Designing a minibinder against oxidoreductase C736,13 from Agaricomycetes

Target sequence: MGNVSSIFEQNFPPPPRWSVDDIPDLSGKVFVVTGGNTGIGFETCKTLLEKNAKVYMCSRCPKRGQNALERLYQLTRKSPEVLSLDLADLSSVREAAKELTRRETEVHCLINNGGVFAPPLEAKTAQGYDLQFGTNVLGHYLFTILLLPTLLRTVKTSGAPVRVVSVSSLKHLFAPKGGVDYDSLVPNSPYADYIREKMGGDRLYCQSKWGLIAFTNELARRYGSEGIVAISLNPGKYYPDVYAL

Starting binder sequence: GYSKEEIEQGNRLFLLLLEAMIDFLDDEVEEVVAIHLIPNEEDLPEDDREVYREAKEIIEKRKAAK

Modelled complex:
């Protein structure tokens, strides 16, 4: 796991040292974690369950989601809610958002953690977008926007800010000039395919992580006055503001 | 704060994302996006007014196609 402290320092003075024990009780709070069945998403779900949050663990594969649920129960004696979500399919994203908002009138924190790294260059989403950008940016953006009425309602009913946290990477620093090469993103375009071939998979990943940070900053700019706290963070660092509600 | 470059890139990215996902939004979400993204054209800096008009055209074109 890469160290991402330099990005964090750009946005904050050096953070205090925090531990899991510093996280308050989260009873009554609803957290949604994309890509929650593996890696950092799994560890995030574990920590949230230990603090009594209601956790929606989003997973693309039903079987791997169920396996993660069972492992979390063994570790915490608590179970998340499993939510089926394929970030590479905008129809799946729409259906996941509908199901979540049917089940919950409030969502206190959304953690955009899921993603894909280094797929074959020709890999596309269900709608024909580059798989890395389509999954890491477009899928998360649609999910966030579809939940936005619920997030805004939660600000009003709780009287406290609601958080949208995007898990990024230092690789965003190696994105194309200007952050995004928009010619690479036209779906069903041989010219875009040529551009993507010239960029290569690593540059496309870097672009996707830049896009994730950019849309998170736009959420902060556009909805901050409405009580949405949108922040980007990098793996391997404890961020108390993510868990403090 | 946000630099002018950050605002311009955020606006450009927003338009691309809106275009790509507009057919997957429902009417309630479209209204929230429109209200919060485009409150009043007259209050926008000059540089942002073209983004506002483009976003409005995307939303109206979708409504007309329904």
């Amino acid at each position: 796991m890469g160290n991402v402290s330099s990005i964090f320092e750009q946005n904050f003075p050096p953070p205090p040292r925090w531990s899991v024990d510093d996280i308050p009780d989260l009873s009554g709070k609803v957290f949604v974690v994309t890509g929650g069945n593996t890696g950092i998403g799994f560890e995030t779900c574990k920590t949230l369950l230990e603090k009594n949050a209601k956790v929606y663990m989003c997973s693309r594969c039903p079987k791997r989601g169920q396996n993660a649920l069972e492992r979390l129960y063994q570790l915490t004696r608590k179970s998340p809610e499993v939510l089926s979500l394929d970030l590479a399919d905008l129809s799946s994203v729409r259906e996941a958002a509908k199901e979540l908002t049917r089940r919950e009138t409030e969502v206190h924190c959304l953690i955009n953690n899921g993603g894909v790294f280094a797929p074959p260059l020709e890999a596309k989403t269900a709608q024909g977008y580059d798989l890395q950008f389509g999954t890491n940016v477009l899928g998360h953006y649609l999910f966030t926007i579809l939940l936005l009425p619920t997030l805004l309602r939660t600000v009003k009913t709780s009287g406290a800010p609601v958080r949208v946290v995007s898990v990024s990477s230092l690789k965003h620093l190696f994105a194309p000039k200007g952050g995004v090469d928009y010619d690479s993103l036209v779906p069903n375009s041989p010219y875009a395919d040529y551009i993507r071939e010239k960029m290569g998979g690593d540059r496309l990943y870097c672009q996707s992580k830049w896009g994730l940070i950019a849309f998170t900053n736009e959420l902060a700019r556009r909805y901050g006055s409405e009580g949405i706290v949108a922040i980007s963070l990098n793996p391997g660092k404890y961020y108390p503001d993510v868990y403090a509600l | 704060g946000y630099s002018k470059e950050e605002i311009e890139q955020g606006n450009r990215l927003f338009l691309l994302l809106l275009e790509a996902m507009i057919d997957f939004l429902d009417d309630e979400v479209e209204e929230v996006v429109a209200i919060h993204l485009i409150p009043n054209e007259e209050d926008l800096p000059e540089d942002d007014r073209e983004v506002y008009r483009e976003a409005k055209e995307i939303i109206e074109k979708r409504k007309a196609a329904k």

All structures and binding effects described here were predicted by computation, and none was measured in a laboratory.

1. With E to L at position 8 and I to K at position 22, the binder ended up weaker in prediction than the template, meaning the best design so far (here the starting sequence). Neither E8 in the binder's first helix nor I22 in the following loop had touched the target consistently. The mutant could not be placed reliably, so contacts did not explain the loss, and both substitutions were dropped.

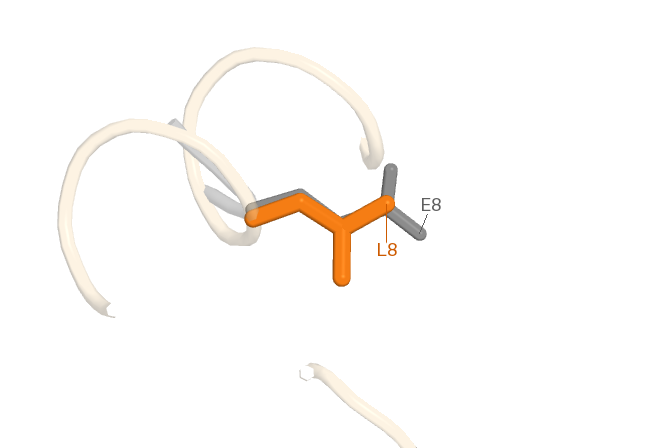
E to L at position 8, with the old side chain gray and the new one orange; target residues, blue in the close-ups, are too distant to appear here. Dashes in these pictures mark polar contacts in a single prediction; only those that persist from model to model count as bonds in the text.

2. For predicted binding, E to K at position 57 was neutral. This site in the third helix made no lasting contact with either charge, which probably explained its tolerance. Binder L13 lost its packing against target A214 and F215 at no evident cost, and the template was kept.

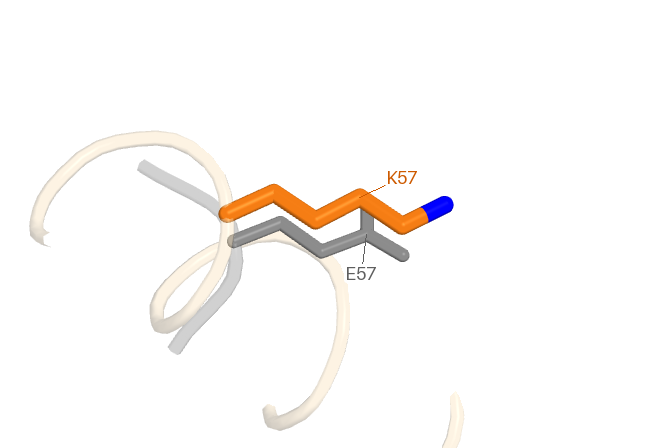
E to K at position 57, with no target residue near enough to draw.

3. Changing Y to K at position 2 made the binder bind about the same in the model. Y2, in the opening loop, had rested against target R221. The lysine formed a salt bridge with target E218 but lay near the like charge of R221, so attraction and repulsion may have cancelled. Elsewhere, binder Q9 traded packing on target W210 for a backbone hydrogen bond to Y182, while binder I7 and N11 lost target R221 and R222, respectively. The template kept Y2.

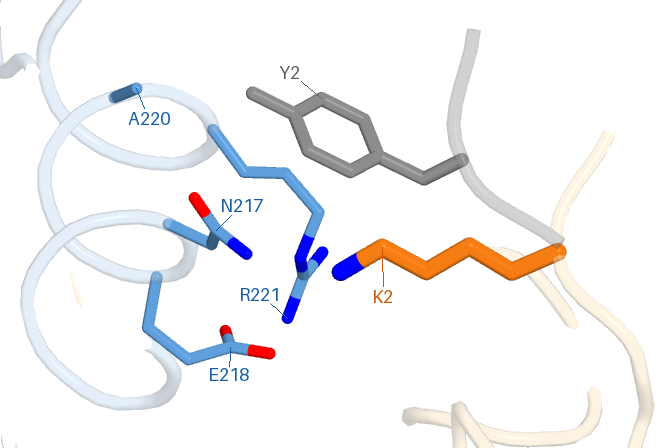
Y to K at position 2, with target N217, E218, A220 and R221.

4. Swapping in G to A at position 10 and I to K at position 22 gave a weaker predicted binder. G10 in the first helix had only grazed target E218, and I22 had no regular partner. No dependable bound structure emerged, and the loss could not be assigned to either substitution. The template stayed as it was.

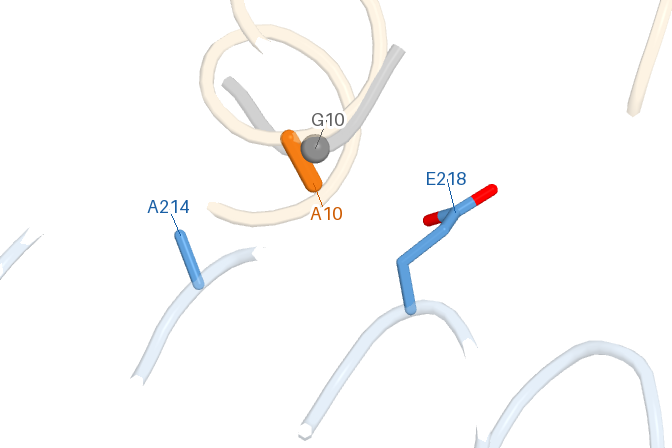
G to A at position 10, with target A214 and E218.

5. For modelled binding, R to W at position 12 was detrimental. R12 in the first helix had lain against target Y182, whereas the mutant had no well-defined position on the target. A bulky ring may have been a poor replacement for a flexible, charged side chain, and R12 stayed.

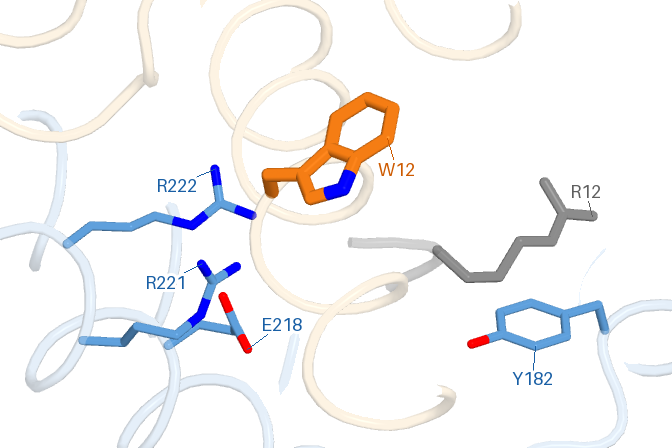
R to W at position 12, laid onto the template's pose, with target Y182, E218, R221 and R222.

6. Changing L to E at position 17 made the binder bind far worse in prediction. L17 in the first helix had nestled against target V137, L138 and Y141, and the mutant yielded no trustworthy complex. The likely cause was the cost of stripping water from a carboxylate to place it on a hydrophobic patch. The leucine was retained.

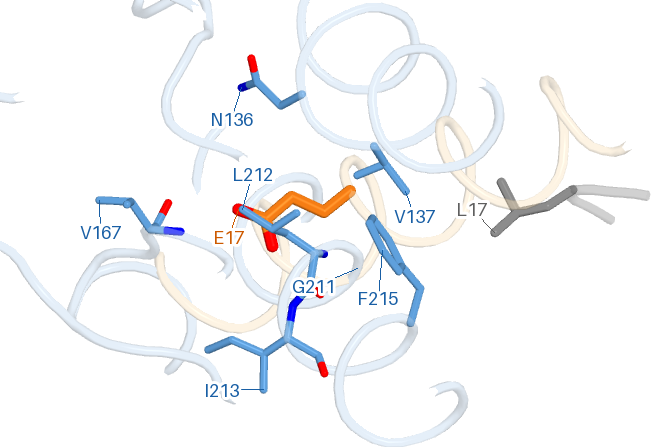
L to E at position 17, laid onto the template's pose, with target residues including N136, V137, G211 and F215.

7. With R to L at position 12, the binder ended up weaker by computation. The arginine had packed against target Y182, but the leucine's contacts could not be established. Since a side chain much smaller than tryptophan also did worse, lost polarity seemed a likelier cause than bulk alone. The template was unchanged.

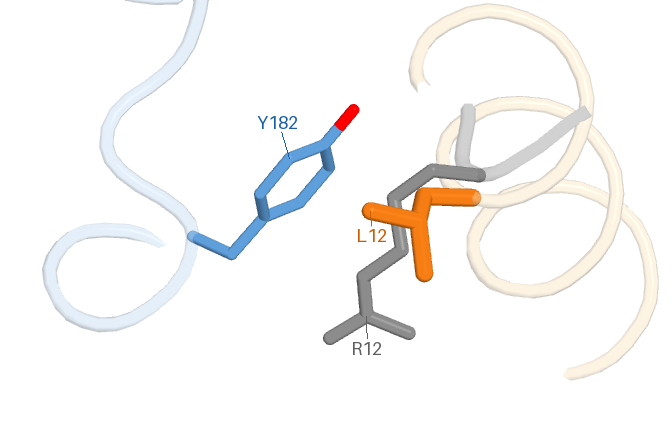
R to L at position 12, with target Y182.

8. For expected binding, L to F at position 13 was neutral. The ring kept this first-helix site's contacts with target G211, A214 and F215 and also reached F133, V137 and V180. However, binder I7, L16 and L17 lost target R221, L185 and V137, respectively. The pocket apparently accepted a larger hydrophobic group at the expense of other packing, and L13 stayed.

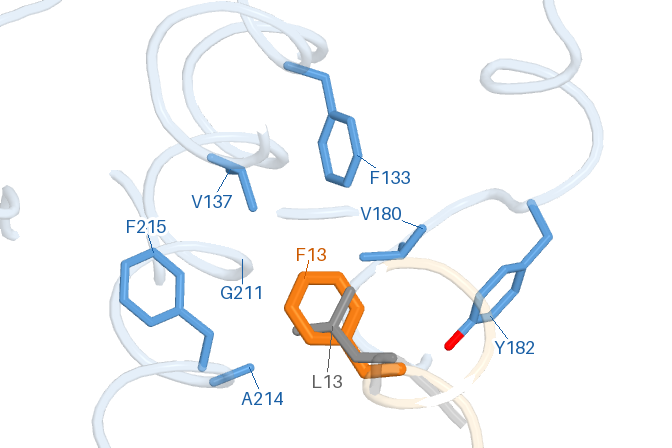
L to F at position 13, with target F133, V137, V180, Y182, G211, A214 and F215.

9. Changing R to E at position 12 made no appreciable difference to predicted binding. Glutamate leaned on target Y182 as arginine had, although binder L16 lost target L185. Tolerance of a charge reversal suggested that a flexible, water-compatible side chain mattered more than the sign of its charge. The template kept R12.

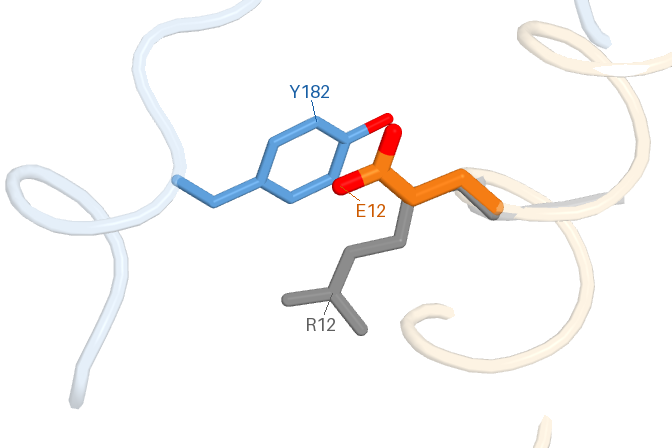
R to E at position 12, with target Y182.

10. Swapping in R to W at position 12 and F to W at position 14 left a weaker binder in the model. R12 had contacted target Y182, and F14, also in the first helix, had contacted target Y141 and R222. The mutant's placement was uncertain. Because W12 alone had already been unfavorable, the effect of W14 remained unknown, and neither was adopted.

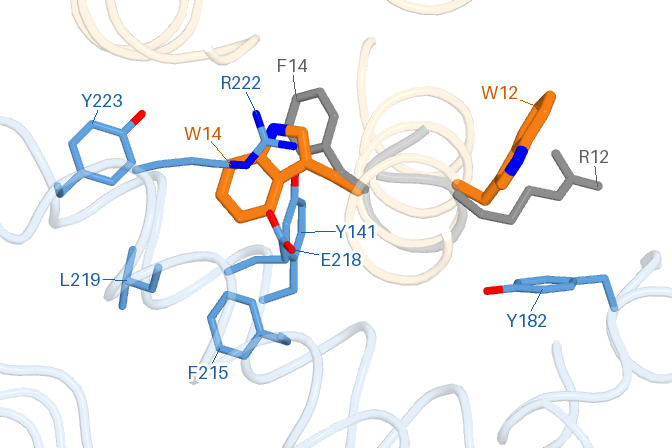
R to W at position 12 and F to W at position 14, with target residues including Y141, Y182 and R222.

11. For computed binding, A to L at position 20 was neutral. A20, at the end of the first helix, had touched target Y129 and L138, and leucine kept only Y129. Binder M21 gained target L90 while binder L16 lost target L185, so the extra bulk seemed merely to redistribute the packing. A20 was retained.

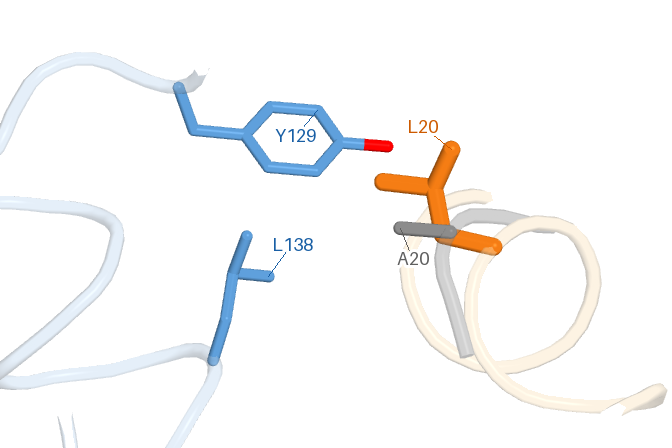
A to L at position 20, with target Y129 and L138.

12. Changing N to W at position 11 made the binder bind worse in prediction. N11 in the first helix had hydrogen-bonded to target R221 and R222, and the mutant found no convincing bound arrangement. A large aromatic group probably fitted poorly beside these charged side chains. The template stood.

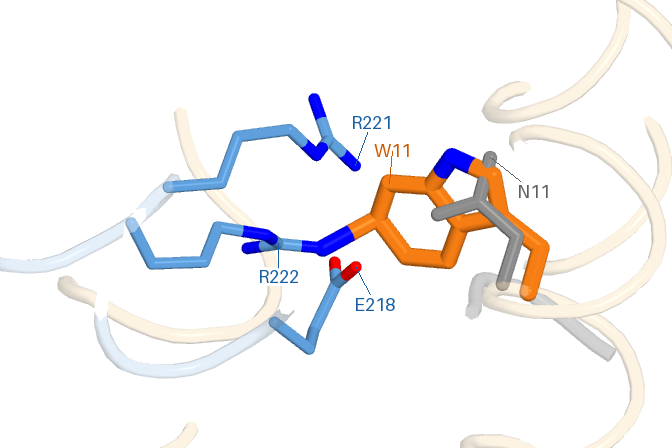
N to W at position 11, with target E218, R221 and R222.

13. With A to I at position 20, the binder ended up much like the template in predicted strength. Isoleucine preserved the contacts with target Y129 and L138, but binder L13, L16 and L17 lost target F215, L185 and L138, respectively. Again the site accommodated a larger hydrophobic residue without benefit, and alanine stayed.

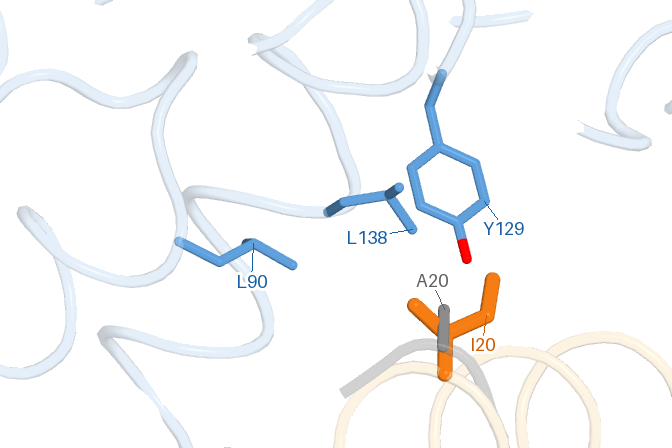
A to I at position 20, with target L90, Y129 and L138.

14. For modelled binding, R to I at position 12 was detrimental. No reliable structure showed what replaced the arginine's contact with target Y182. Tryptophan, leucine and isoleucine had all done worse while glutamate was tolerated, suggesting a partly water-exposed site that preferred a charged residue. R12 remained.

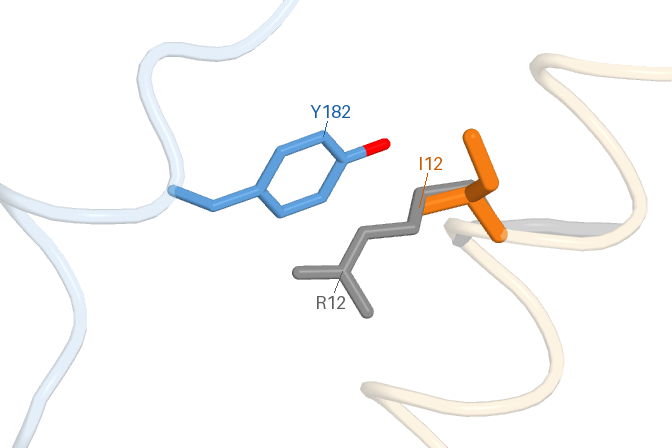
R to I at position 12, with target Y182.

15. Changing F to H at position 24 made the binder bind worse by computation. F24, in the loop after the first helix, had sat against target L90, S91, Q127 and L142, and the mutant's binding mode was unresolved. The smaller, more polar ring presumably covered the target's leucines less well. The substitution was discarded.

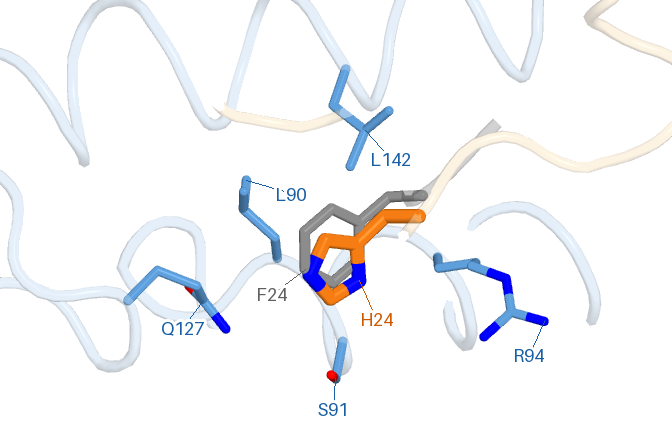
F to H at position 24, with target L90, S91, R94, Q127 and L142.

16. Swapping in N to Q at position 11 gave a stronger predicted binder. The asparagine's hydrogen bonds to target R221 and R222 disappeared, and the longer glutamine only brushed target E218 and R221. Binder V29 also lost target P149. These contacts did not explain the gain, though they implied that the hydrogen bonds were dispensable. This mutant became the template.

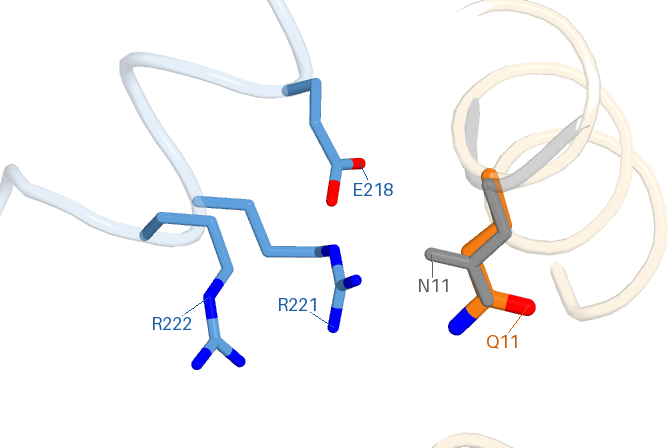
N to Q at position 11, with target E218, R221 and R222.

17. For predicted binding, I to G at position 38 was highly beneficial. I38, in the loop after the second helix, had made no persistent contact, and glycine scarcely reached target R222. Elsewhere, binder E28 gained a salt bridge with target R94 and binder I35 met target P149, while binder L17 lost target V137. Glycine permits backbone angles that isoleucine disfavors, which may have let the second helix settle better. G38 joined Q11 in the template.

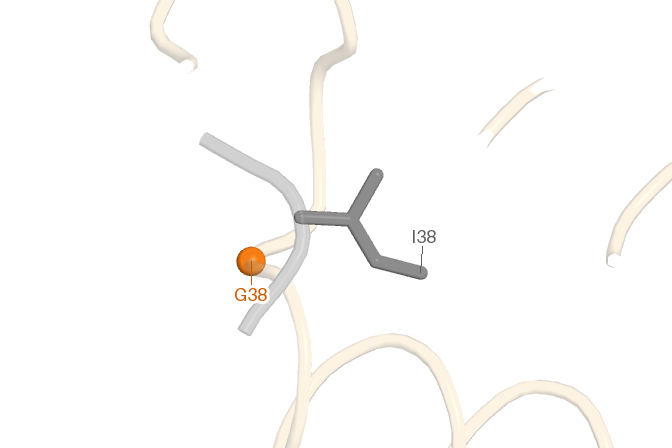
I to G at position 38, with no target residue near enough to draw.

18. Changing G to A at position 10 and I to K at position 22 made the binder bind better in the model. A10 packed against target E218, which glycine had only grazed. Unlike I22, K22 engaged target Q127, lying against it and hydrogen-bonding to its backbone. Binder Y2, Q9 and F24 picked up contacts with target N217, Y182 and L142, respectively, while binder L13 lost target A214 and F215. Neither substitution could be credited alone, and both were kept. The same pair had been unfavorable in mutant 4, so its value apparently depended on Q11, G38 or both.

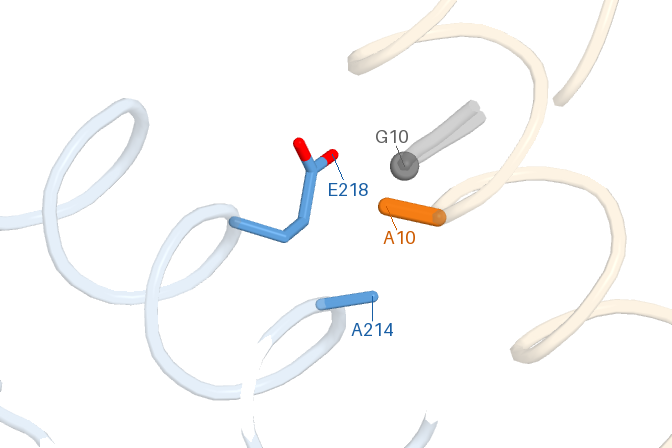
G to A at position 10, with target A214 and E218.

The best design was mutant 18, which carried A10, Q11, K22 and G38 and was predicted to bind far better than the starting binder, in a confidently modelled complex.

Final binder sequence: GYSKEEIEQAQRLFLLLLEAMKDFLDDEVEEVVAIHLGPNEEDLPEDDREVYREAKEIIEKRKAAK

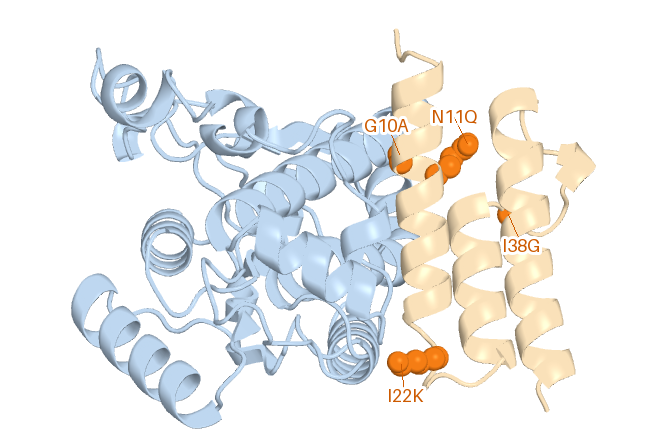
The whole final complex, with the target pale blue, the binder pale orange and the side chains that differ from the start as orange spheres.

The predictions favored a hydrophobic face on the binder's first helix. In the final complex, binder L13, F14, L16 and L17 covered a target surface that included F133, V137, L138, Y141 and L142, and binder F24 extended this cover to target L90. Charge at position 17 was especially costly, and histidine at position 24 was also unfavorable. Larger hydrophobic residues at positions 13 and 20 were tolerated but added nothing.

Around that face, the predictions favored a charged residue of either sign at position 12, beside target Y182, and glutamine at position 11. Hydrophobic residues at 12 and tryptophan at 11 were choices to avoid. Glycine at position 38 gave the largest gain, probably by helping to seat the second helix. In the final model, that helix's E28 and E31 formed salt bridges with target R94, its V32 and I35 packed against target I145, and its H36 hydrogen-bonded to target Y141 and Y223, although these positions were never varied. With Q11 and G38 in place, the predictions also favored the combination of a small alanine at position 10 against target E218 and a lysine at position 22 reaching target Q127.